The target was the DUF1456 domain-containing protein from Gallibacterium anatis.

Target sequence: MSYKKTKNEIFGSLLFLTDIVYNEEILIDLLHQAGYENITKSKIRNWRKKDSGSFVPDFVLEVLLTFLFNLKKKNREKFSVLEVSEKSLD

Starting antibody Fv, numbered sequentially along each chain: VH: EVQLVQSGAEVKKPGESLKISCKGSGYSDDDDIIGWVRQMPGKGLEWMGYILLDDSLTRYSEKFKVQVTISADKSISTAYLQWSSLKASDTAMYYCARDYDSDESLQPFAVWGQGTLVTVSS VL: DIVMTQTPLSLSVTPGQPASISCRSSQSLLYNGVVNYLHWYLQKPGQSPQLLIYEVSNRASGVPDRFSGSGSGTDFTLKISRVEAEDVGVYYCMQTLQLPLTFGQGTKVEIK

Here is the predicted structure of the unmutated complex.
């Protein structure tokens, strides 16, 4: 296990731990709910690159960490991707 | 070009242990997620789980969670699927697969290994 | 779990004729009105599966344009405009909206 990860490596791990690896639209929704607009799939894909992409902003990591914390506080089944989407419709 | 090469076919008896491997070649700039897919004889494809190679973080289909262990050794770009005690019902073809991730697209399970046939019989 | 149901389970086609395969999901695969997380794979006899179509309608690299995908929500279709001998095999749909990832049961396409 690497002792230190880059921010982009941490971003990838967080996408995995929150189960949203394949659904970039969920991340866009989370960022929008936190007040950050103009996030594109192209930006997200660049943040996923280890060496050649742009560095993920700290606020993205903060939003994902907050989301992960809330999932761990409660039963993961109750806070599935579909439940987050349903609440966003309100 | 990225390839996945799996370990060879296995013939086992019930109760024996087994660990099969999936080695990647051709390095990707992305995080490497390796999925395992089972195909029972004459049946369809079933997702078993996947692993993030860098961290060895895993997710399992509930059906397989207690039946197998998925692991990795990132130093040799290899994922593993292992059983502590095989059953006749474990007879199947086992595939590993990974995504193709580019600037333009995220393509799930775009690269597949050749498969490892596991036969469990007395 | 999202159940993926394919019809027909078997299809026998004269070479050069069109083929159509349906995939229905137990829940909508359309996220936020934007993307459907539905993909198609082909497993030719004796081979590993290969990706044909991702996100309903995007062909993977090297896939001929006679393959096309359509649909939204819970109903999806894969079409082959003119079936060739090399298209024989079992076709699967698969969803990546949520875990567990799930495949349809497969549609076997044969030449008659």
């Amino acid at each position: 296990m690497s002792y230190k990860k880059t921010k982009n490596e941490i971003f990838g791990s967080l996408l995995f731990l929150t189960d949203i690896v394949y659904n970039e639209e969920i991340l866009i929704d989370l960022l929008h709910q936190a007040g950050y607009e103009n996030i594109t799939k192209s930006k997200i894909r660049n943040w996923r690159k280890k060496d050649s992409g742009s560095f993920v902003p700290d606020f993205v990591l903060e939003v994902l960490l907050t989301f992960l914390f809330n999932l761990k506080k409660k039963n993961r089944e109750k806070f599935s991707v579909l439940e987050v989407s349903e609440k966003s419709l309100d | 070009e990225v390839q996945l090469v799996q370990s060879g076919a296995e013939v086992k008896k019930p109760g024996e242990s087994l660990k099969i491997s999936c080695k990647g070649s051709g390095y990707s700039d992305d995080d490497d997620i390796i999925g395992w897919v089972r195909q029972m004889p004459g049946k369809g494809l079933e997702w078993m789980g996947y692993i993030l190679l860098d961290d060895s973080l895993t997710r399992y289909s509930e059906k397989f969670k207690v039946q197998v262990t998925i692991s990795a050794d990132k130093s040799i770009s290899t994922a593993y699927l292992q059983w502590s005690s095989l059953k006749a019902s474990d007879t199947a073809m086992y595939y590993c697969a990974r995504d193709y991730d580019s600037d333009e697209s995220l393509q799930p399970f775009a690269v597949w290994g050749q498969g490892t046939l596991v036969t469990v019989s007395s | 779990d999202i159940v993926m149901t394919q019809t027909p389970l078997s299809l026998s086609v004269t070479p050069g004729q069109p083929a159509s395969i349906s995939c229905r999901s137990s829940q909508s695969l359309l996220y936020n009105g934007v993307v459907n997380y539905l993909h198609w794979y082909l497993q030719k006899p004796g081979q590993s599966p290969q990706l044909l179509i991702y996100e309903v309608s995007n062909r993977a690299s090297g896939v001929p344009d006679r393959f096309s995908g359509s649909g939204s929500g819970t109903d999806f279709t894969l079409k082959i405009s003119r079936v060739e001998a090399e298209d024989v095999g079992v076709y699967y749909c698969m969803q990546t909206l949520q875990l567990p990832l799930t495949f349809g049961q497969g549609t076997k396409v044969e030449i008659k």

All structures and binding effects described here were predicted by computation, and none was measured.

## Mutant 1

Heavy p.Leu57Val + light p.Tyr31Asn + light p.Val35His came out far behind the starting design, the first reference, in the prediction. Heavy Leu57 had rested against target Phe16 and Leu17. In CDR-L1, light Tyr31 had covered target Glu25 and Ile26 and hydrogen-bonded to target Asp29, while light Val35 had met target Glu25. The mutant could not be placed reliably, leaving its contacts unknown.

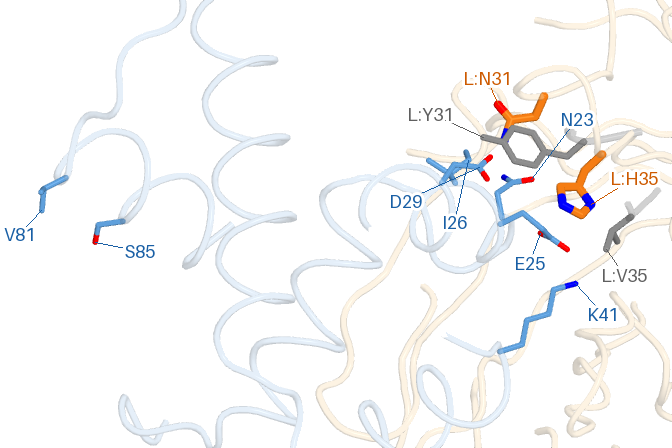
Light p.Tyr31Asn + light p.Val35His, with old side chains gray, new ones orange and target residues, including Glu25, Ile26 and Asp29, blue. Throughout, dashed lines are the polar contacts of just the one model drawn; the text counts only contacts that most of the models share.

## Mutant 2

Heavy p.Ile33Trp + heavy p.Asp99Tyr + heavy p.Asp101Trp came out level in the prediction, so the reference stayed. Heavy Trp33 lay against target Phe16 and Val21, as isoleucine had. In CDR-H3, heavy Tyr99 still touched target Tyr22 but lost the hydrogen bond, and heavy Trp101 traded a salt bridge with target Arg48 for packing along target Arg45, Arg48 and Lys49. Added packing may have offset the lost polar bonds.

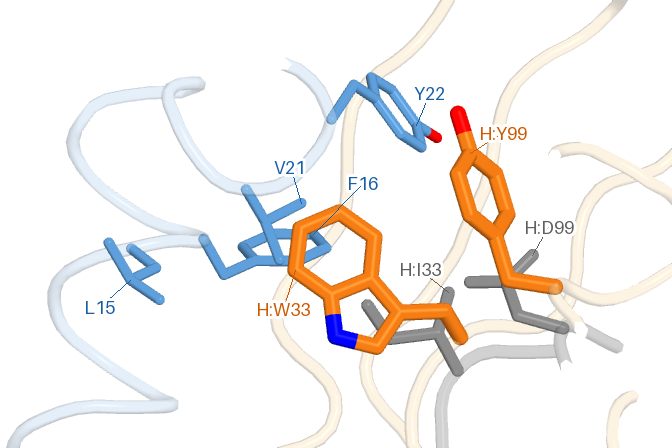
Heavy p.Ile33Trp + heavy p.Asp99Tyr beside target Phe16, Val21 and Tyr22.

## Mutant 3

Light p.Val34Thr came out ahead in the prediction and became the reference. This CDR-L1 valine had packed against target Glu25, whereas threonine, similar in size but more polar, only grazed it. The contacts did not explain the gain.

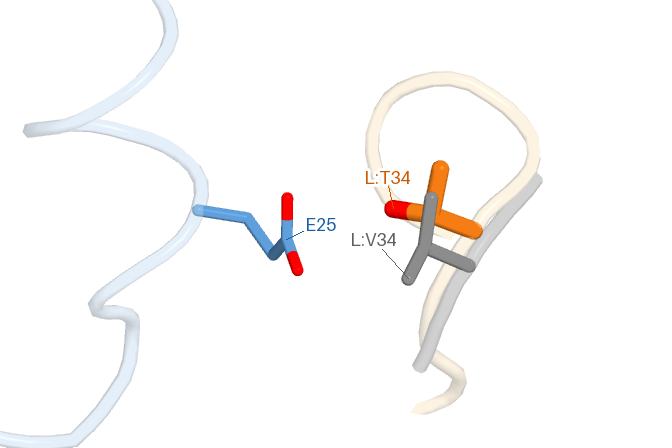
Light p.Val34Thr next to target Glu25.

## Mutant 4

In the prediction, heavy p.Asp31Tyr + heavy p.Arg59Met + light p.Tyr31Thr came out behind the reference. Heavy Tyr31, replacing a barely engaged aspartate, hydrogen-bonded to the backbone of target Gly12 and packed against target Gly12, Val21 and Arg48. Heavy Met59 still met target Phe16 but lacked arginine's salt bridge to target Asp19 and hydrogen bond to the target Leu17 backbone.

Light Thr31 gave up tyrosine's packing and its bond to target Asp29, and heavy Asp29 lost its bonds to the backbone of target Lys50 and Asp51. Together, these losses probably outweighed the new contacts.

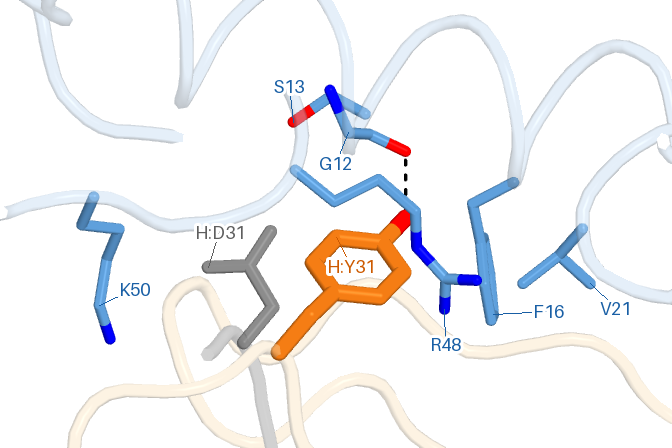
Heavy p.Asp31Tyr among target Gly12, Val21 and Arg48.

## Mutant 5

Heavy p.Tyr50Ile finished even with the reference in the prediction and was not kept. This CDR-H2 tyrosine had touched target Phe16 and Tyr22, while the shorter isoleucine reached only Phe16. The second contact therefore seemed dispensable at this position.

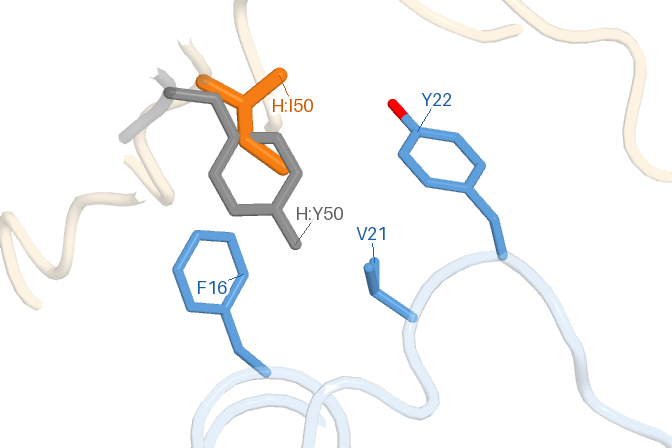
Heavy p.Tyr50Ile with target Phe16, Val21 and Tyr22.

## Mutant 6

With heavy p.Arg59Tyr + heavy p.Asp99Trp + heavy p.Leu106Asp, the design came out far behind the reference in the prediction. Heavy Arg59 had paired with target Asp19, and heavy Asp99 and Leu106 had both held target Tyr22. No trustworthy complex emerged. Losing the salt bridge and disturbing the tyrosine's surroundings were plausible causes, but could not be separated.

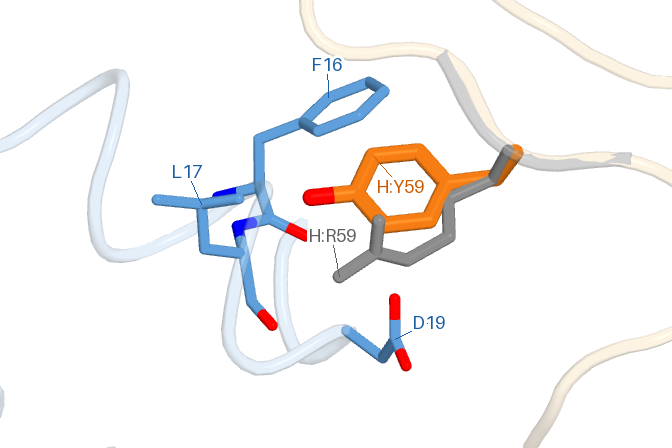
Heavy p.Arg59Tyr, laid onto the earlier design's pose, near target Phe16, Leu17 and Asp19.

## Mutant 7

Heavy p.Ser105Gln came out behind the reference in the prediction. Serine and glutamine at this CDR-H3 position both merely brushed target Arg45. Over in CDR-H1, heavy Asp29 lost hydrogen bonds to target Ser52 and the target Lys50 backbone. That loss may have mattered, though the local contacts did not show why it occurred.

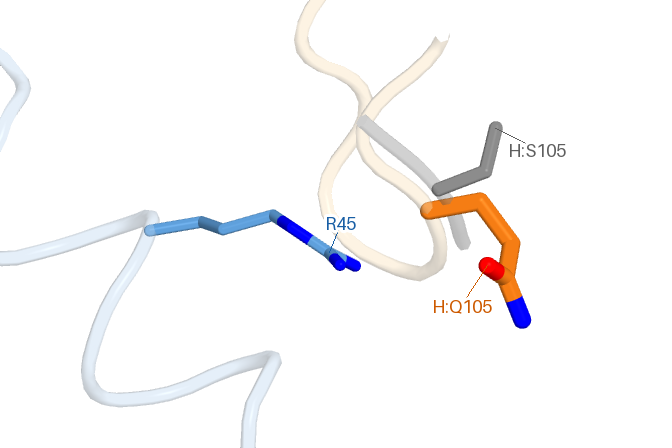
Heavy p.Ser105Gln alongside target Arg45.

## Mutant 8

For heavy p.Ser102Gln, the prediction was about unchanged, and the reference stood. Serine had skimmed target Arg45, and glutamine made no lasting contact. Its neighbours, heavy Asp101 and Asp103, lost their salt bridges to target Arg48 and Lys49. Possibly in compensation, heavy Asp101 settled against target Arg45 and light Glu55 paired with target Lys41.

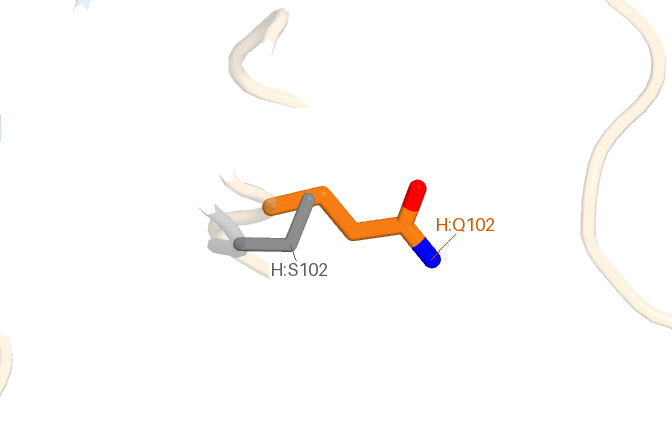
Heavy p.Ser102Gln, with no target residue near enough to draw.

## Mutant 9

The prediction put heavy p.Asp31Ser ahead, making it the new reference. The CDR-H1 aspartate had made only glancing contact with target Gly12, Ser13, Arg48 and Lys50, and serine did much the same, without Ser13. The contacts offered no explanation, although removing one charge from a run of aspartates may have eased repulsion within the loop.

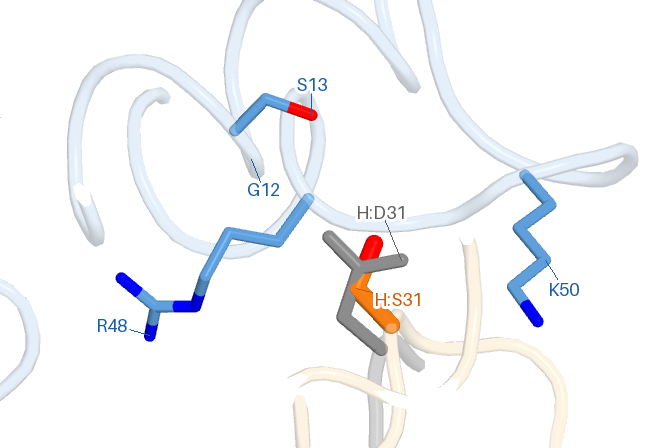
Heavy p.Asp31Ser near target Gly12, Ser13, Arg48 and Lys50.

## Mutant 10

Heavy p.Asp55Lys came out far behind the reference in the prediction. This CDR-H2 aspartate had formed a salt bridge with target Lys5 and a hydrogen bond with target Ser13. The mutant's placement was uncertain, but reversing the charge probably turned attraction to that lysine into repulsion.

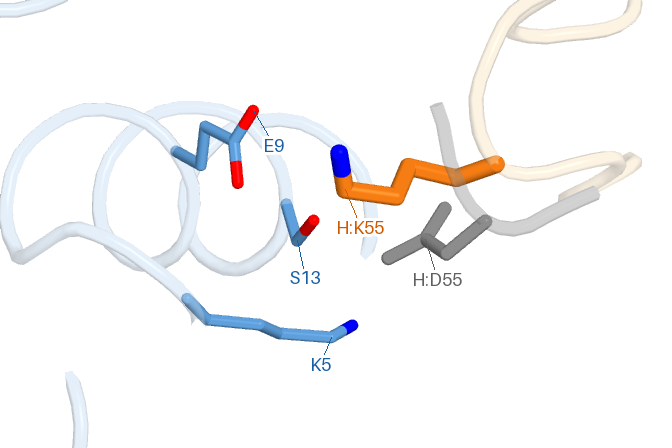
Heavy p.Asp55Lys with target Lys5, Glu9 and Ser13.

## Mutant 11

Together, heavy p.Tyr50Val + heavy p.Arg59Lys + heavy p.Asp99Pro came out behind the reference in the prediction. Heavy Lys59 preserved the salt bridge to target Asp19 but not the bond to the target Leu17 backbone. Heavy Val50 and Pro99 both let go of target Tyr22, and heavy Ile33 slipped off target Phe16. Since mutant 5 had tolerated a shorter residue at heavy position 50, the other changes or the combination seemed likelier causes.

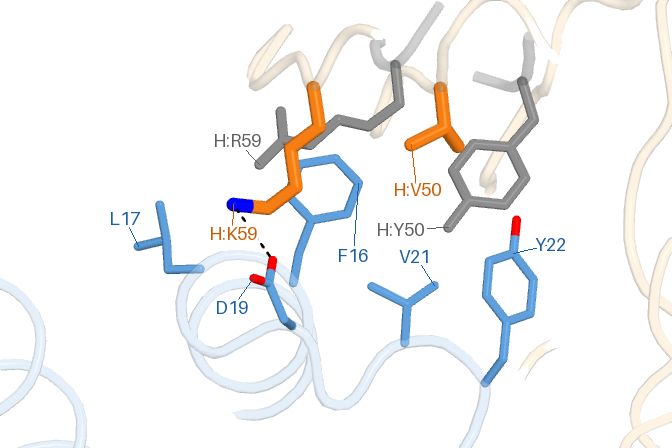
Heavy p.Arg59Lys + heavy p.Tyr50Val beside target Phe16, Leu17, Asp19 and Tyr22.

## Mutant 12

Heavy p.Asp30Thr + heavy p.Leu53Ile + light p.Thr34Val came out ahead in the prediction, and all three changes entered the reference. Heavy Asp30 had only grazed target Arg48 and Lys50, whereas threonine packed against target Arg48 and Lys49, perhaps suiting their long hydrocarbon stems. Heavy position 53 had no stable contact before or after. Light Val34 reversed mutant 3 and again leaned on target Glu25.

Elsewhere, heavy Arg59 added packing against target Asp19, light Tyr37 bonded to the target Glu25 backbone, and the light Thr96 backbone bonded to target Asn23. No single change could be credited.

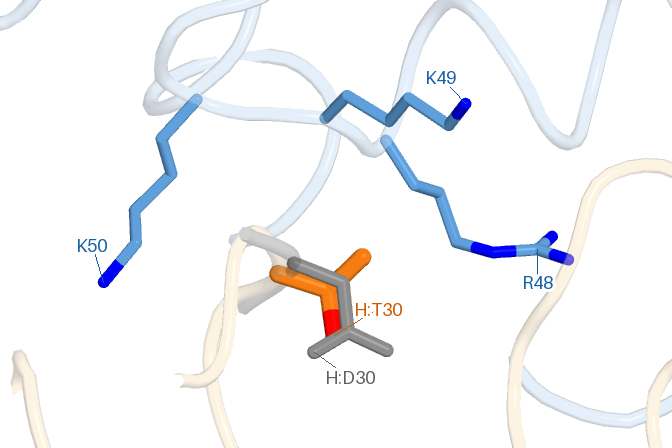
Heavy p.Asp30Thr next to target Arg48, Lys49 and Lys50.

## Mutant 13

The prediction left heavy p.Asp103Glu + heavy p.Leu106Asp + light p.Tyr37Asn far behind the reference. Heavy Glu103 lost the salt bridge to target Lys49 and a backbone hydrogen bond to target Arg45. Heavy Asp106 gained a salt bridge with target Arg48, but gave up leucine's packing against target Tyr22 and sat near the like-charged target Glu24. Light Asn37 lost tyrosine's hold on target Asn23 and Glu25, and light Val35 also left that glutamate. The cost was probably shared.

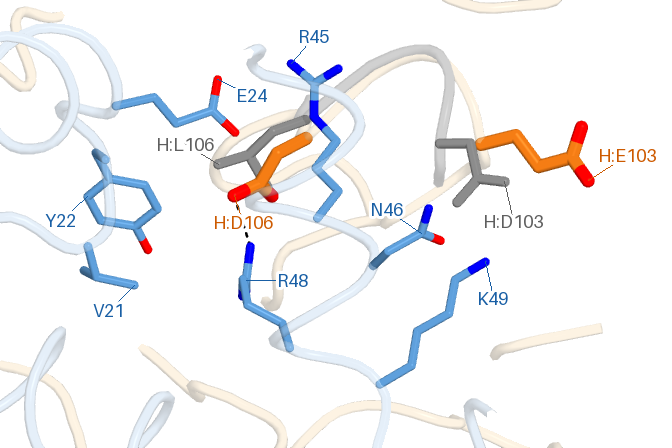
Heavy p.Leu106Asp + heavy p.Asp103Glu among target Tyr22, Glu24, Arg45, Arg48 and Lys49.

## Mutant 14

Heavy p.Tyr27Lys + light p.Tyr31Gln + light p.Val34Tyr came out behind the reference in the prediction. Heavy Lys27 lost tyrosine's hydrogen bond to target Asp51, and heavy Asp29 lost one to the target Lys50 backbone. Light Gln31 still covered target Glu25 and Ile26 but no longer reached target Asp29. Light Tyr34 scarcely met target Glu25, which light Asn32 now engaged, apparently without making up for the losses.

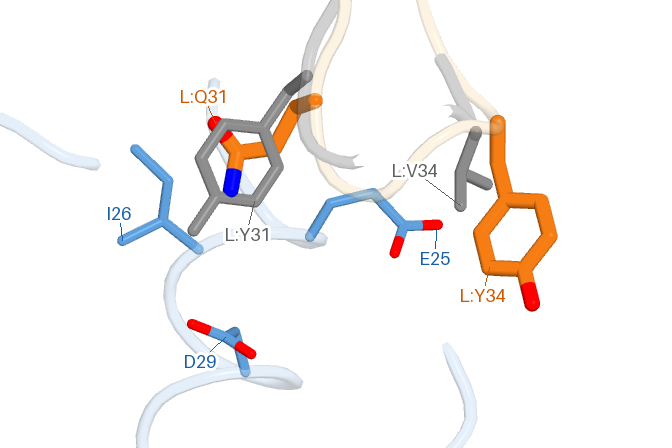
Light p.Tyr31Gln + light p.Val34Tyr near target Glu25, Ile26 and Asp29.

## Mutant 15

Heavy p.Ser31Trp + light p.Val34His + light p.Leu99Lys came out level with the reference in the prediction and was not adopted. Unlike serine, heavy Trp31 spread over target Asn8, Glu9, Gly12 and Arg48, though heavy Thr30 lost its packing against that arginine. Light His34 stayed against target Glu25, and light Lys99 in CDR-L3 kept leucine's contact with target Asp19 while adding a salt bridge. Why the extra contacts brought no gain was unclear.

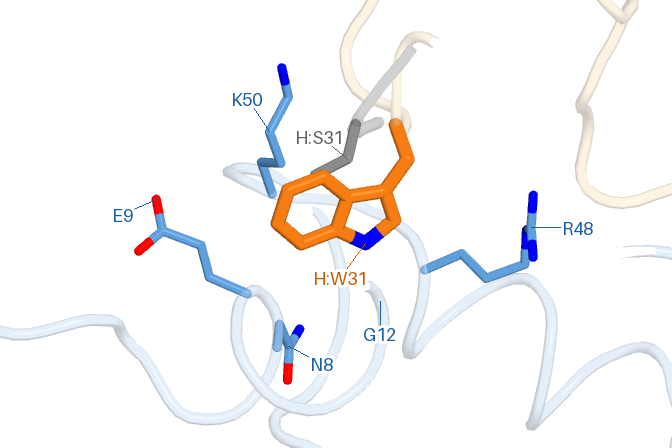
Heavy p.Ser31Trp with target Asn8, Glu9, Gly12 and Arg48.

## Best design

Mutant 12 was the best overall and came out far ahead of the starting design in the prediction. It carried heavy p.Asp30Thr + heavy p.Asp31Ser + heavy p.Leu53Ile, with the light chain back at its starting sequence.

Final sequence: VH: EVQLVQSGAEVKKPGESLKISCKGSGYSDTSDIIGWVRQMPGKGLEWMGYILIDDSLTRYSEKFKVQVTISADKSISTAYLQWSSLKASDTAMYYCARDYDSDESLQPFAVWGQGTLVTVSS VL: DIVMTQTPLSLSVTPGQPASISCRSSQSLLYNGVVNYLHWYLQKPGQSPQLLIYEVSNRASGVPDRFSGSGSGTDFTLKISRVEAEDVGVYYCMQTLQLPLTFGQGTKVEIK

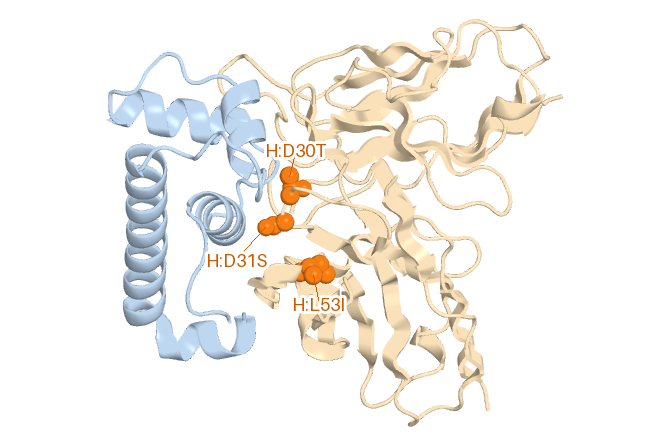
The final complex, with the target pale blue, the binder pale orange and side chains that differ from the start as orange spheres.

## What the predictions favored

The modelled interface centred on hydrophobic cover for target Phe16 and Tyr22, supplied by heavy Ile33, Tyr50, Leu52, Leu57, Leu106 and Pro108. Complementary charges surrounded it: heavy Asp55 faced target Lys5, heavy Arg59 faced target Asp19, and heavy Asp54, Asp101 and Asp103 met the target's basic stretch from Arg48 to Lys50. Light Tyr31 and Tyr37 combined packing with hydrogen bonds between target Asn23 and Asp29.

The predictions favored small, neutral polar residues at heavy positions 30 and 31, though only Ser31 was tested alone. They tolerated isoleucine at heavy position 50, and mutants that added tryptophans gained nothing overall. The clearest changes to avoid were lysine at heavy position 55 and, less severely, glutamine at heavy position 105. Every mutant replacing heavy Arg59, heavy Leu106, light Tyr31 or light Tyr37 also fell behind, always alongside other changes, so the predictions favored keeping these residues without showing what each was worth.